Scientist: The target is the CHC2 zinc finger domain-containing protein from Prevotella, and the binder is an antibody Fv.
Target sequence: MNRETIQQLRQLPVEGVAERLGLRVTRHKSLCPFHDDHHASLTFNVRRNTYRCFACDAHGGTIDLVMRHFAQGLSRRLPLAG
Starting binder, HC then LC: VH: EVQLVESGGGLVKPGGSLRLSCAASGFTISDNSMNWVRQAPGKGLEWVGRILGKLNGFPTDYAAPVKGRFTISRDDSKNTLYLQMNSLKSEDTAVYYCTTGPPGFQYGLGMAYWGQGTLVTVSS VL: QSVLTQPPSVSGAPGQRVTISCTGSSSNIGGGSVVYWYQQLPGTAPKLIIYGNSNRPSGVPDRFSASKSGPSASLAITGLQAEDEADYYCQSFDRSGGYSIVFGTGTKVTVL

The two are predicted to dock like this:
């Protein structure tokens, strides 16, 4: 990713980024995409704009969420022109 | 080459205090989560606590036996992790390791890097 | 507070298969928490050999494998070799009483 795209991602709400990656966010939680989750283990902190999974220890901000999602080989693409 | 080097261990009396350091080299600790794990002589591994990075606001988590007595901090400008141990007890006698995952976006891969440990002995 | 239960020891002859169980509870493995495995050779720091329930880091031989089912996980070593003689620990995340990292009780593998 180029520098301008990275800065734009940092400023987006992390829950919105998660939803664009295909996660269903409810009450600041979702199923974690980084392990086979059945318990809504991925938690979002809106004030810090961060995420944290309490089952697999994945954590970070918007950049980390995007980069880790693609590095793990999950195939869900971001929607075109949402 | 990634290296973690613990220091500051030694002999201390019950009720005493000690500060351990973990110097990282070959990578910047930046936004890595950093852990302390201990192992009493002849015993198994026991997680002590950990600290997340700046993006998460440096939250800490501690194992129940040390909560309120131990404090984890980090100085990212010195690439160093710290463990302040207060009100030490004989059951705190152990080798203390600092640990972390791979640098960069590859966290969740477990404790991939370990130091060689520093021995803390709490004895009268 | 919580601990993952492992057998204290297992043994096998060279070339054989051994397995090590790791049993947790609904607050950790049974609740979906991910499992890691570490090998500790005598006098050394632990080494990560399995992450993400079943993945091997680069440099770990494929004779090491792992799986997870319900509240339990298992590490298997096939083609057992003398250098596999070590202590093995599972590790997961526990959510009872807040966040914690928990290790198994440890298993000594002896090569006969």
């Amino acid at each position: 990713m180029n520098r301008e795209t990275i800065q734009q991602l940092r400023q987006l709400p992390v829950e919105g980024v998660a939803e664009r990656l295909g996660l269903r966010v409810t009450r600041h939680k979702s199923l974690c995409p980084f392990h086979d989750d059945h318990h809504a283990s991925l938690t979002f902190n809106v004030r810090r704009n961060t995420y944290r999974c309490f089952a697999c220890d994945a954590h970070g901000g918007t950049i980390d969420l995007v980069m880790r999602h693609f590095a793990q080989g999950l195939s869900r693409r971001l929607p075109l022109a949402g | 080459e990634v290296q973690l080097v613990e220091s500051g261990g030694g002999l201390v009396k019950p009720g005493g205090s000690l500060r351990l350091s973990c110097a990282a080299s070959g990578f910047t600790i930046s936004d890595n989560s950093m852990n302390w794990v201990r192992q009493a002589p002849g015993k198994g591994l026991e997680w002590v606590g950990r600290i997340l990075g700046k993006l998460n606001g440096f939250p800490t988590d501690y194992a129940a036996p040390v909560k309120g007595r131990f404090t984890i901090s980090r100085d990212d400008s010195k690439n160093t992790l710290y463990l302040q141990m207060n009100s030490l007890k004989s059951e705190d006698t152990a080798v203390y390791y600092c640990t972390t995952g791979p640098p960069g976006f590859q966290y969740g891969l477990g404790m991939a890097y370990w130091g060689q440990g520093t021995l803390v002995t709490v004895s009268s | 507070q919580s601990v993952l239960t492992q057998p204290p020891s297992v043994s096998g002859a060279p070339g054989q298969r051994v397995t090590i169980s790791c049993t947790g509870s609904s607050s950790n493995i049974g609740g979906g928490s991910v499992v890691y495995w570490y090998q500790q050779l005598p006098g050394t720091a632990p080494k990560l050999i399995i992450y993400g329930n079943s993945n091997r880091p680069s440099g770990v031989p494929d004779r090491f494998s792992a799986s997870k089912s319900g509240p339990s996980a298992s590490l298997a070593i096939t083609g057992l070799q003398a250098e596999d003689e070590a202590d093995y620990y599972c590790q997961s995340f526990d959510r009872s009483g807040g966040y914690s990292i928990v290790f198994g009780t440890g298993t000594k593998v002896t090569v006969l």
Every structure and every binding outcome we discuss here is a computed prediction, not a measurement.

Scientist: Counting residues straight along each chain, take HC F105N together with LC G32Y. HC Phe105, in CDR-H3, packs against the target's Met67, and LC Gly32, in CDR-L1, only grazes Ala55. Would this variant hurt the binder's grip on the target?

Colleague: Yes, it is predicted to weaken binding by a large margin, so the starting design stays the reference. The model offers no placement it trusts, so there are no new contacts to read. One plausible reason is that polar Asn is a poor partner for oily Met67, but the Tyr arrives at the same time and could share the blame.

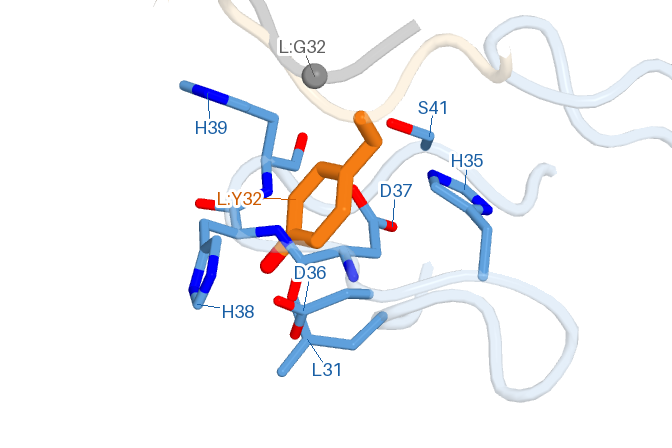
Close-up of HC F105N's partner swap, LC G32Y, laid onto the earlier design's pose, with the old side chain gray, the new one orange and target residues including His35, His39 and Ser41 blue. Throughout, dashed lines are the polar contacts of just the one model drawn; the description keeps to bonds found in a majority of the models.

Scientist: Now LC F93W alone. Phe93 sits in CDR-L3 and packs on the target's Cys56 and Asp57. Could you tell me how binding shifts, if at all?

Colleague: It shifts sharply downward in the predictions, and the reference is unchanged. Again there is no trustworthy pose. Trp keeps the aromatic character but is bulkier, so the likely problem is room: the space that suits Phe may not suit a larger ring.

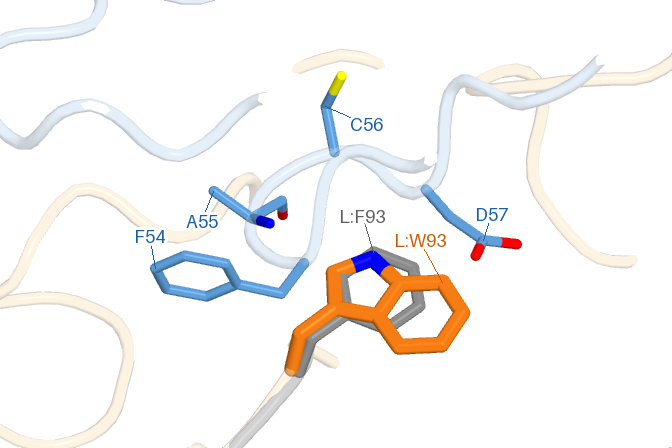
Close-up of LC F93W, old side chain gray and new one orange, with the target's Phe54, Ala55, Cys56 and Asp57 in blue.

Scientist: What is the expected affinity change for LC V34D with LC F93I? Val34, in CDR-L1, packs on His35, Ala55 and Cys56 and shares a backbone-to-backbone hydrogen bond with Ala55. Phe93 makes the contacts we just covered.

Colleague: A large decrease, so this design is dropped too. No reliable pose comes out of it. V34D puts a negative charge where a small oily side chain was packed, which probably costs something, while F93I gives up the ring. The pair can't tell us which matters more.

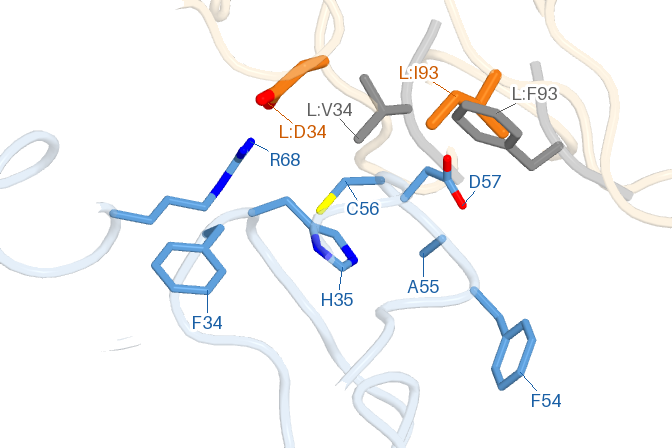
Close-up of LC V34D and F93I, old side chains gray and new ones orange, with target residues including His35, Ala55, Cys56 and Asp57 in blue.

Scientist: Next, LC G31Y with LC Y99W. Gly31, in CDR-L1, has no steady contact with the target. Tyr99, in CDR-L3, packs on Phe54 and hydrogen-bonds to Asp57. Would this pair hurt the grip?

Colleague: No, it is predicted to improve it, and the pair becomes the new reference. Tyr31 now packs on the target's His39, and its backbone hydrogen-bonds to that same residue. Trp99 packs on Arg52, Phe54 and Asp57, and its side chain hydrogen-bonds to the backbone of Phe54. Elsewhere, the backbone of HC Asn56 gains a hydrogen bond to Arg48. The extra aromatic surface probably helps, though the two swaps can't be credited separately.

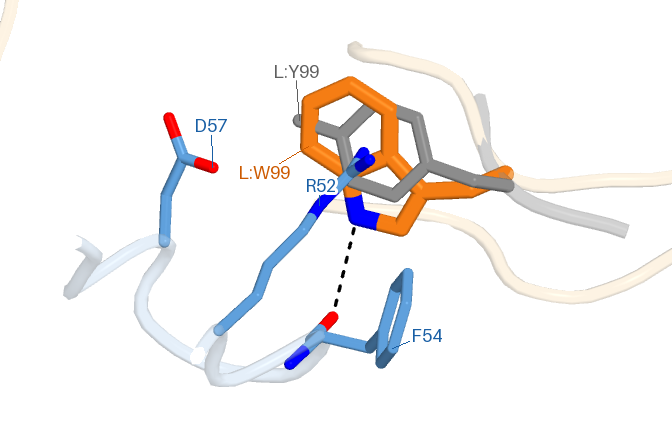
Close-up of LC Y99W, old side chain gray and new one orange, with the target's Arg52, Phe54 and Asp57 in blue.

Scientist: With that reference, how does binding shift, if at all, for LC F93H plus LC W99Y? Phe93 now packs on Ala55 as well as Cys56 and Asp57, and the second swap returns position 99 to Tyr.

Colleague: It shifts steeply downward, by prediction, and the reference holds. The contacts don't explain the size of the drop. His93 still packs on Ala55 and Cys56, and its side chain hydrogen-bonds to Asp57 and to the backbone of Ala55. Tyr99 keeps Arg52 and Phe54 but loses Asp57 and the bond to Phe54's backbone. A few new HC contacts appear too: Gly104's backbone to Arg68, Gln106 against Arg76, and Tyr107 to Tyr51. More contacts on paper don't guarantee a better prediction.

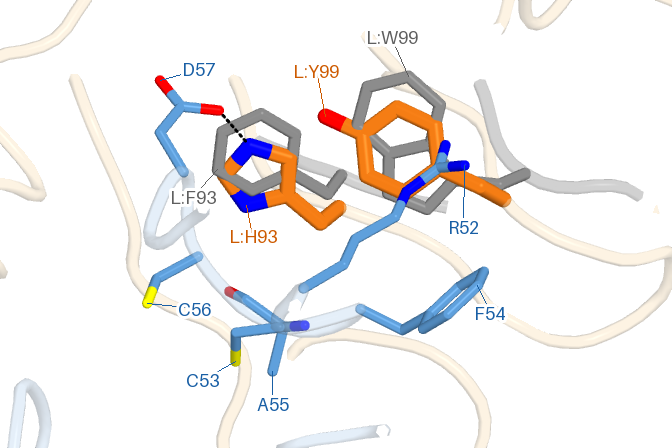
Close-up of LC F93H and W99Y, old side chains gray and new ones orange, with target residues including Arg52, Phe54, Ala55 and Asp57 in blue.

Scientist: What affinity change is expected for LC S33T? Ser33 is in CDR-L1 and makes only light contact with Phe54 and Ala55.

Colleague: None to speak of, by prediction, so the reference stays. Thr33 packs a little more firmly on Ala55, while the HC Asn56 backbone loses its hydrogen bond to Arg48. Thr adds just one methyl group and keeps the hydroxyl, so a small effect is unsurprising.

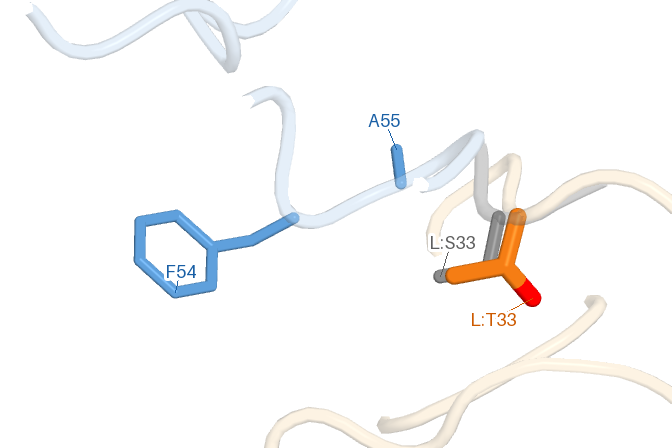
Close-up of LC S33T, old side chain gray and new one orange, with the target's Phe54 and Ala55 in blue.

Scientist: Would LC F93I with LC W99Y hurt the grip? Phe93 packs on Ala55, Cys56 and Asp57. Trp99 covers Arg52, Phe54 and Asp57 and bonds to Phe54's backbone.

Colleague: Yes, the modelled binding is far weaker, and the reference is kept. The pose can't be trusted, so the new contacts are unknown. Both swaps remove aromatic surface from neighbouring parts of the site, which may be the trouble, but neither is isolated here.

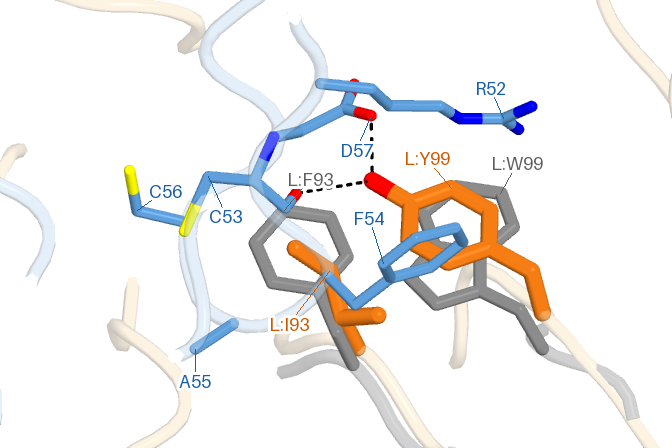
Close-up of LC F93I and W99Y, old side chains gray and new ones orange, with target residues including Arg52, Phe54, Cys56 and Asp57 in blue.

Scientist: Turn to the heavy chain, with HC G57T and HC F105N. Gly57, in CDR-H2, only skims Arg48. Phe105 now packs on Asp64 as well as Met67. How does binding shift, if at all?

Colleague: Far downward, according to the predictions, so nothing is carried forward. No dependable pose emerges. Losing the oily ring beside Met67 is a reasonable suspect, and F105N has now appeared in two failing pairs, but it has never been tried by itself. Thr at 57 could also contribute.

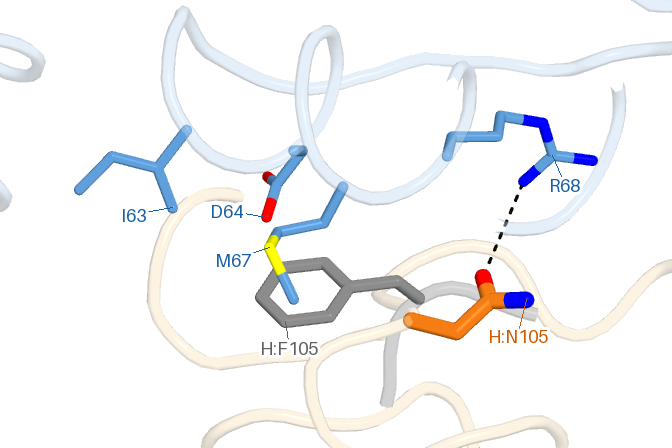
Close-up of HC F105N, old side chain gray and new one orange, with the target's Ile63, Asp64, Met67 and Arg68 in blue.

Scientist: What is the expected affinity change for HC G108W with LC F93L? Gly108, in CDR-H3, lightly touches Cys56 and Arg68, and Phe93 has its usual three neighbours.

Colleague: A large decrease, and the reference stands. The model can't settle on a pose. Trp is a very big replacement for Gly at a spot already close to the target, so crowding is possible. Leu93 is oily but lacks the ring, so it may be at fault instead.

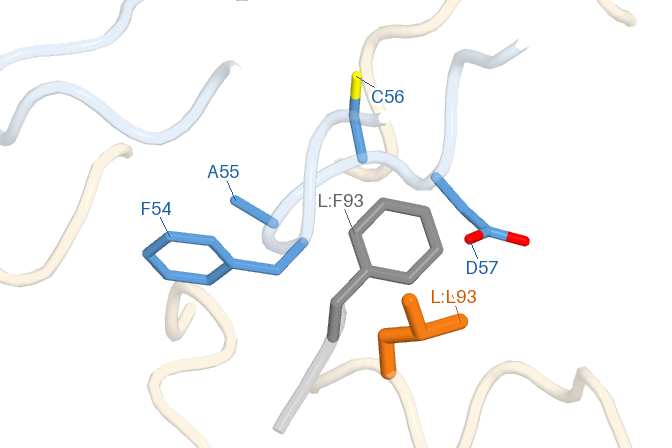
Close-up of LC F93L, old side chain gray and new one orange, with the target's Phe54, Ala55, Cys56 and Asp57 in blue.

Scientist: Would HC L52Q, on its own, hurt the grip? Leu52 is in CDR-H2 and packs on the target's His59.

Colleague: Yes, predicted binding falls a long way, and Leu52 stays in the reference. There is no believable pose to inspect. Since this is a single swap, the loss belongs to it: Gln is polar where Leu offered an oily surface to His59, and that is the likeliest reason.

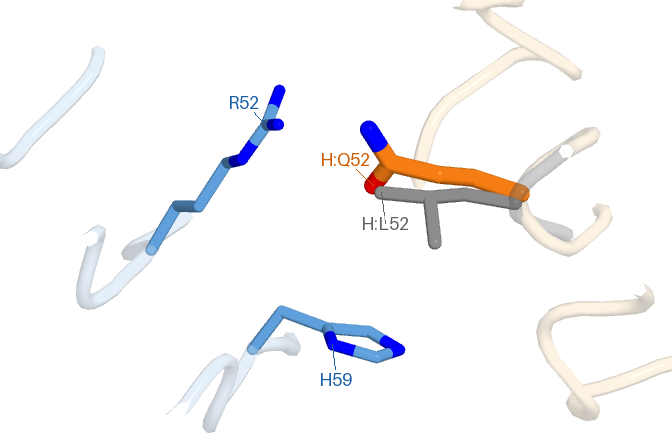
Close-up of HC L52Q laid onto the earlier design's pose, old side chain gray and new one orange, with the target's Arg52 and His59 in blue.

Scientist: Nearby in CDR-H2, HC Leu55 packs on Gly60 and Gly61. How does binding shift, if at all, with HC L55E?

Colleague: It shifts strongly downward in the predictions, so Leu55 remains. No pose earns confidence. Glu brings a negative charge to a place where an uncharged side chain lay against two glycines, and that charge is probably unwelcome.

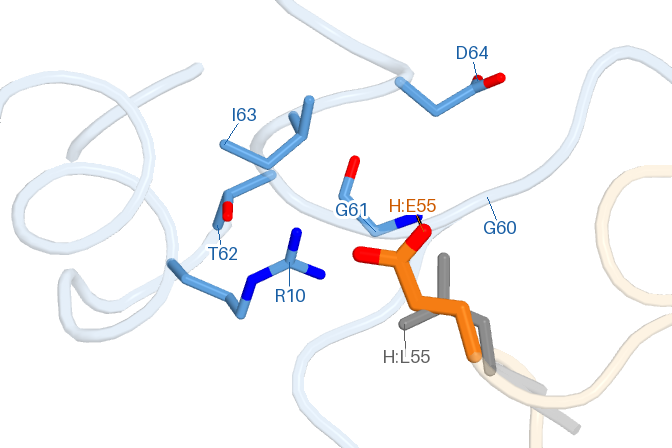
Close-up of HC L55E, old side chain gray and new one orange, with target residues including Gly60, Gly61 and Asp64 in blue.

Scientist: What affinity change is expected for LC G32R with LC S33N? Gly32 brushes His35 and Ala55, and Ser33 brushes Phe54 and Ala55.

Colleague: Essentially none is predicted, so the reference is unchanged. Arg32 packs on His39 and Asn33 on Ala55. On the heavy chain, Gln106 packs on His59 and pairs with it backbone to backbone, while Tyr107's side chain bonds to the backbone of Asp64. Against that, LC Tyr31 loses its backbone hydrogen bond to His39. Gains and losses may simply offset each other.

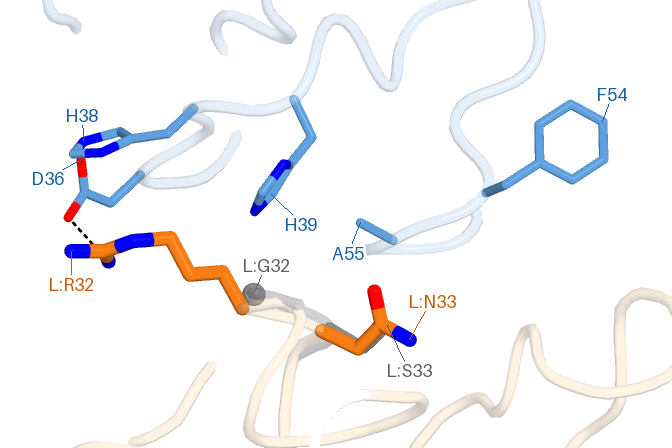
Close-up of LC G32R and S33N, old side chains gray and new ones orange, with target residues including His39, Phe54 and Ala55 in blue.

Scientist: Would LC F93H hurt the grip when Trp99 is left alone? Phe93 still packs on Ala55, Cys56 and Asp57.

Colleague: Yes, computed binding is much weaker, and Phe93 is retained. This time there is no reliable pose. The result shows that His93 is enough to cause a large predicted loss without any change at 99. His is a ring too, but a smaller and more polar one, which probably suits this spot less well.

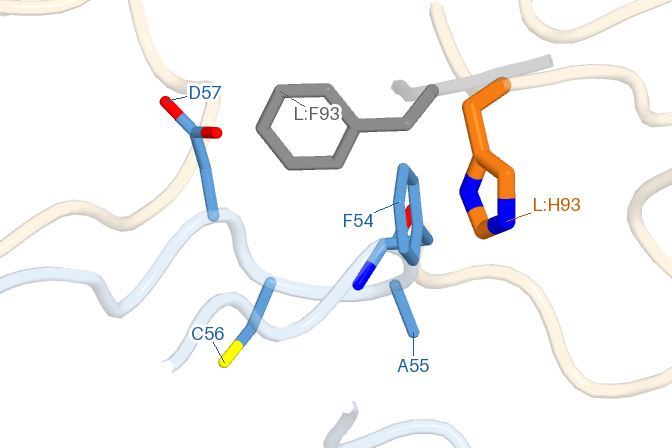
Close-up of LC F93H, old side chain gray and new one orange, with the target's Phe54, Ala55, Cys56 and Asp57 in blue.

Scientist: Back to HC Leu55, which packs on Gly60 and Gly61. How does binding shift, if at all, with HC L55A plus HC L109K? Leu109, in CDR-H3, has no steady target contact.

Colleague: It shifts upward, by prediction, and both swaps enter the reference. Ala55 only skims Thr50, Gly61 and Asp64, and Lys109 still has no steady contact. Meanwhile HC Asn56 now packs on His59 and Gly60. Perhaps the smaller Ala leaves Asn56 more room, but the pair doesn't show how much either swap contributes.

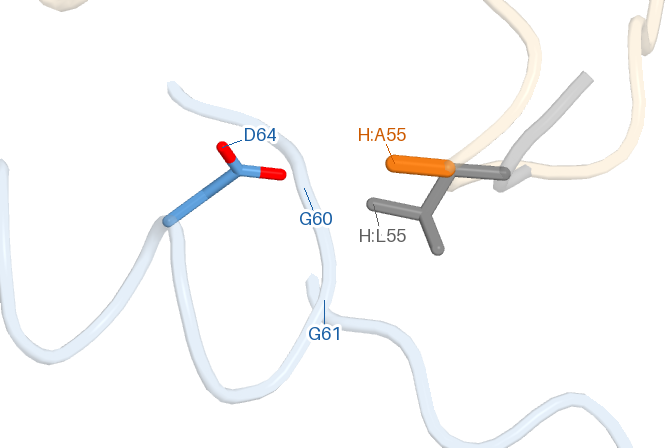
Close-up of HC L55A, old side chain gray and new one orange, with the target's Gly60, Gly61 and Asp64 in blue.

Scientist: What is the expected affinity change for HC N56F? Asn56 packs on His59 and Gly60, and its side chain hydrogen-bonds to Gly60's backbone.

Colleague: A decrease, clear but not among the largest, so Asn56 stays. Phe56 still packs on His59 and Gly60, but the hydrogen bond is gone. Phe has no polar group to replace it, which is the likely cost.

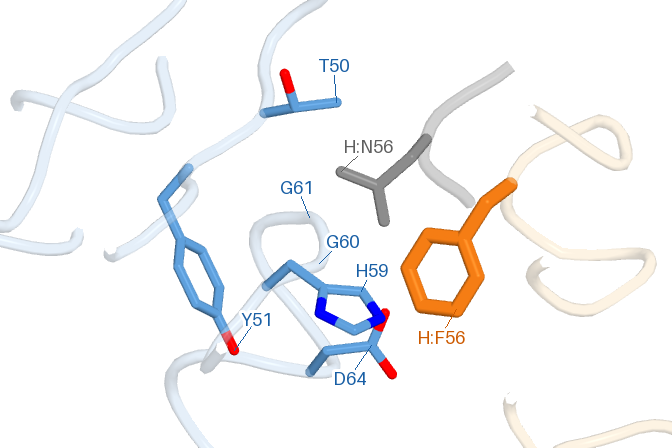
Close-up of HC N56F, old side chain gray and new one orange, with target residues including Tyr51, His59 and Gly60 in blue.

Scientist: Would HC Y107S hurt the grip? Tyr107, in CDR-H3, packs on Phe34, Arg68 and Gln72 and hydrogen-bonds to Gln72.

Colleague: No, it is predicted to improve it, and Ser107 joins the reference. Its side chain hydrogen-bonds to Arg68 and to the backbone of His59, its backbone also bonds to Arg68, and it packs on His59. HC Asn56 adds packing on Thr50 and a side-chain bond to Tyr51's backbone, and the Gly57 backbone bonds to Arg48. LC Trp99 gives up Arg52 and Asp57. A small polar residue probably lets the loop sit closer here.

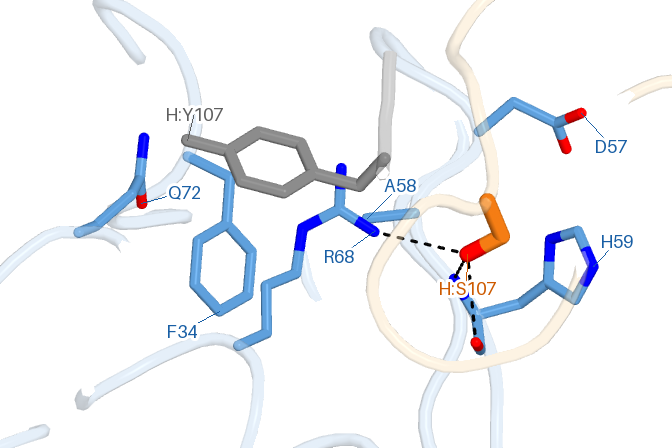
Close-up of HC Y107S, old side chain gray and new one orange, with target residues including Phe34, His59, Arg68 and Gln72 in blue.

Scientist: In this reference, Phe93 still packs on Ala55, Cys56 and Asp57. How does binding shift, if at all, if LC F93W is tried again?

Colleague: Downward, by prediction, though less drastically than in the starting design. Phe93 stays. Trp93 keeps all three neighbours and adds a side-chain bond to Ala55's backbone, HC Ser33 bonds to His59, and LC Trp99 regains Arg52. The contacts don't account for the loss; strain from the larger ring is only a guess.

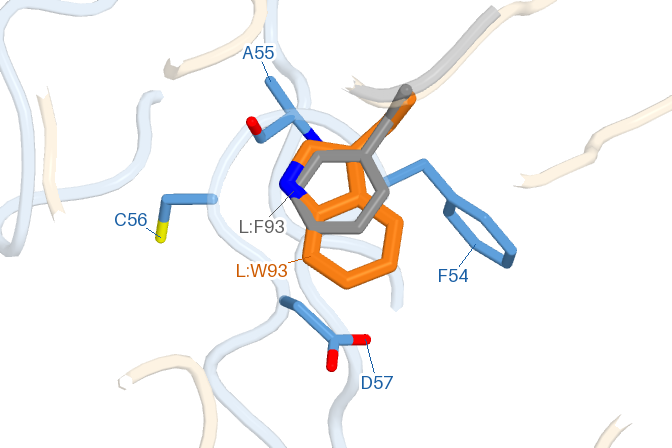
Close-up of LC F93W in the later design, old side chain gray and new one orange, with the target's Phe54, Ala55, Cys56 and Asp57 in blue.

Scientist: What affinity change is expected for LC F93I with LC R95L? Arg95, in CDR-L3, hydrogen-bonds to Ser41 and packs on Phe54, while Phe93 keeps its three contacts.

Colleague: A large decrease, so neither swap is adopted. No pose is convincing. Leu can't replace Arg's hydrogen bond to Ser41, and Ile lacks Phe's ring. Either could matter, and the pair doesn't separate them.

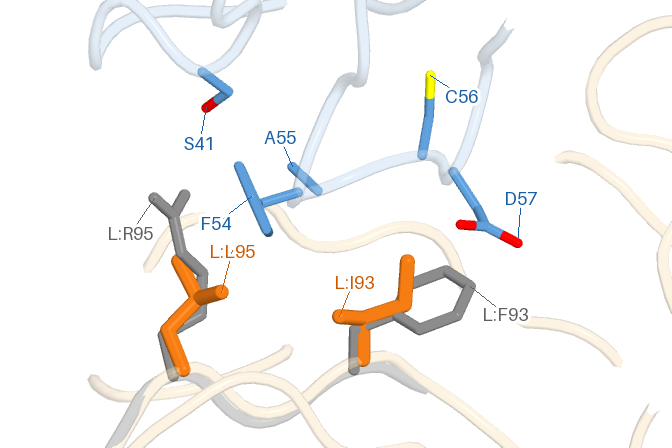
Close-up of LC F93I and R95L laid onto the earlier design's pose, old side chains gray and new ones orange, with target residues including Ser41, Phe54 and Cys56 in blue.

Scientist: So which design ends up on top?

Colleague: The one carrying LC G31Y and Y99W with HC L55A, L109K and Y107S. It is predicted to bind far better than the starting design, and its modelled interface is confident.
Best design, HC then LC: VH: EVQLVESGGGLVKPGGSLRLSCAASGFTISDNSMNWVRQAPGKGLEWVGRILGKANGFPTDYAAPVKGRFTISRDDSKNTLYLQMNSLKSEDTAVYYCTTGPPGFQSGKGMAYWGQGTLVTVSS VL: QSVLTQPPSVSGAPGQRVTISCTGSSSNIGYGSVVYWYQQLPGTAPKLIIYGNSNRPSGVPDRFSASKSGPSASLAITGLQAEDEADYYCQSFDRSGGWSIVFGTGTKVTVL

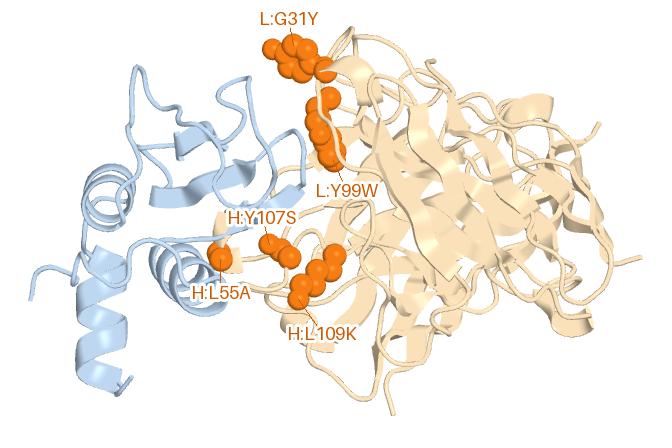
The whole final complex, target pale blue and binder pale orange, with the side chains that differ from the start shown as orange spheres.

Scientist: What does this target want from a binder, then?

Colleague: On the light chain, the predictions favor Phe at 93, against Ala55, Cys56 and Asp57. Trp and His each lose when tried alone, and Ile and Leu appear only in losing pairs. Trp99 against Phe54 looks favorable, though it arrived with Tyr31, which reaches His39. An oily Val34 and a long, polar Arg95 look worth keeping, but their replacements were never isolated. Positions 32 and 33 seem forgiving of the modest changes at 33 and of Arg at 32.

On the heavy chain, the predictions favor an oily Leu52 on His59 and a hydrogen-bonding Asn56 beside Gly60. At 55, avoid Glu; small Ala is acceptable, at least alongside Lys109. At 107, small polar Ser beats Tyr, bonding to Arg68 and His59's backbone. Phe105 probably matters for its oily contact with Met67, though Asn was tested there only in pairs. The model also shows salt bridges from Arg50 to Asp57 and from Asp61 to Arg52; no swap tests them, so keeping them is simply prudent.

The broad advice is to match oily side chains to the oily patches, put small polar ones where the target's backbone can be reached, and avoid stray charge or extra bulk in tight places. Counting contacts isn't enough, as position 93 shows.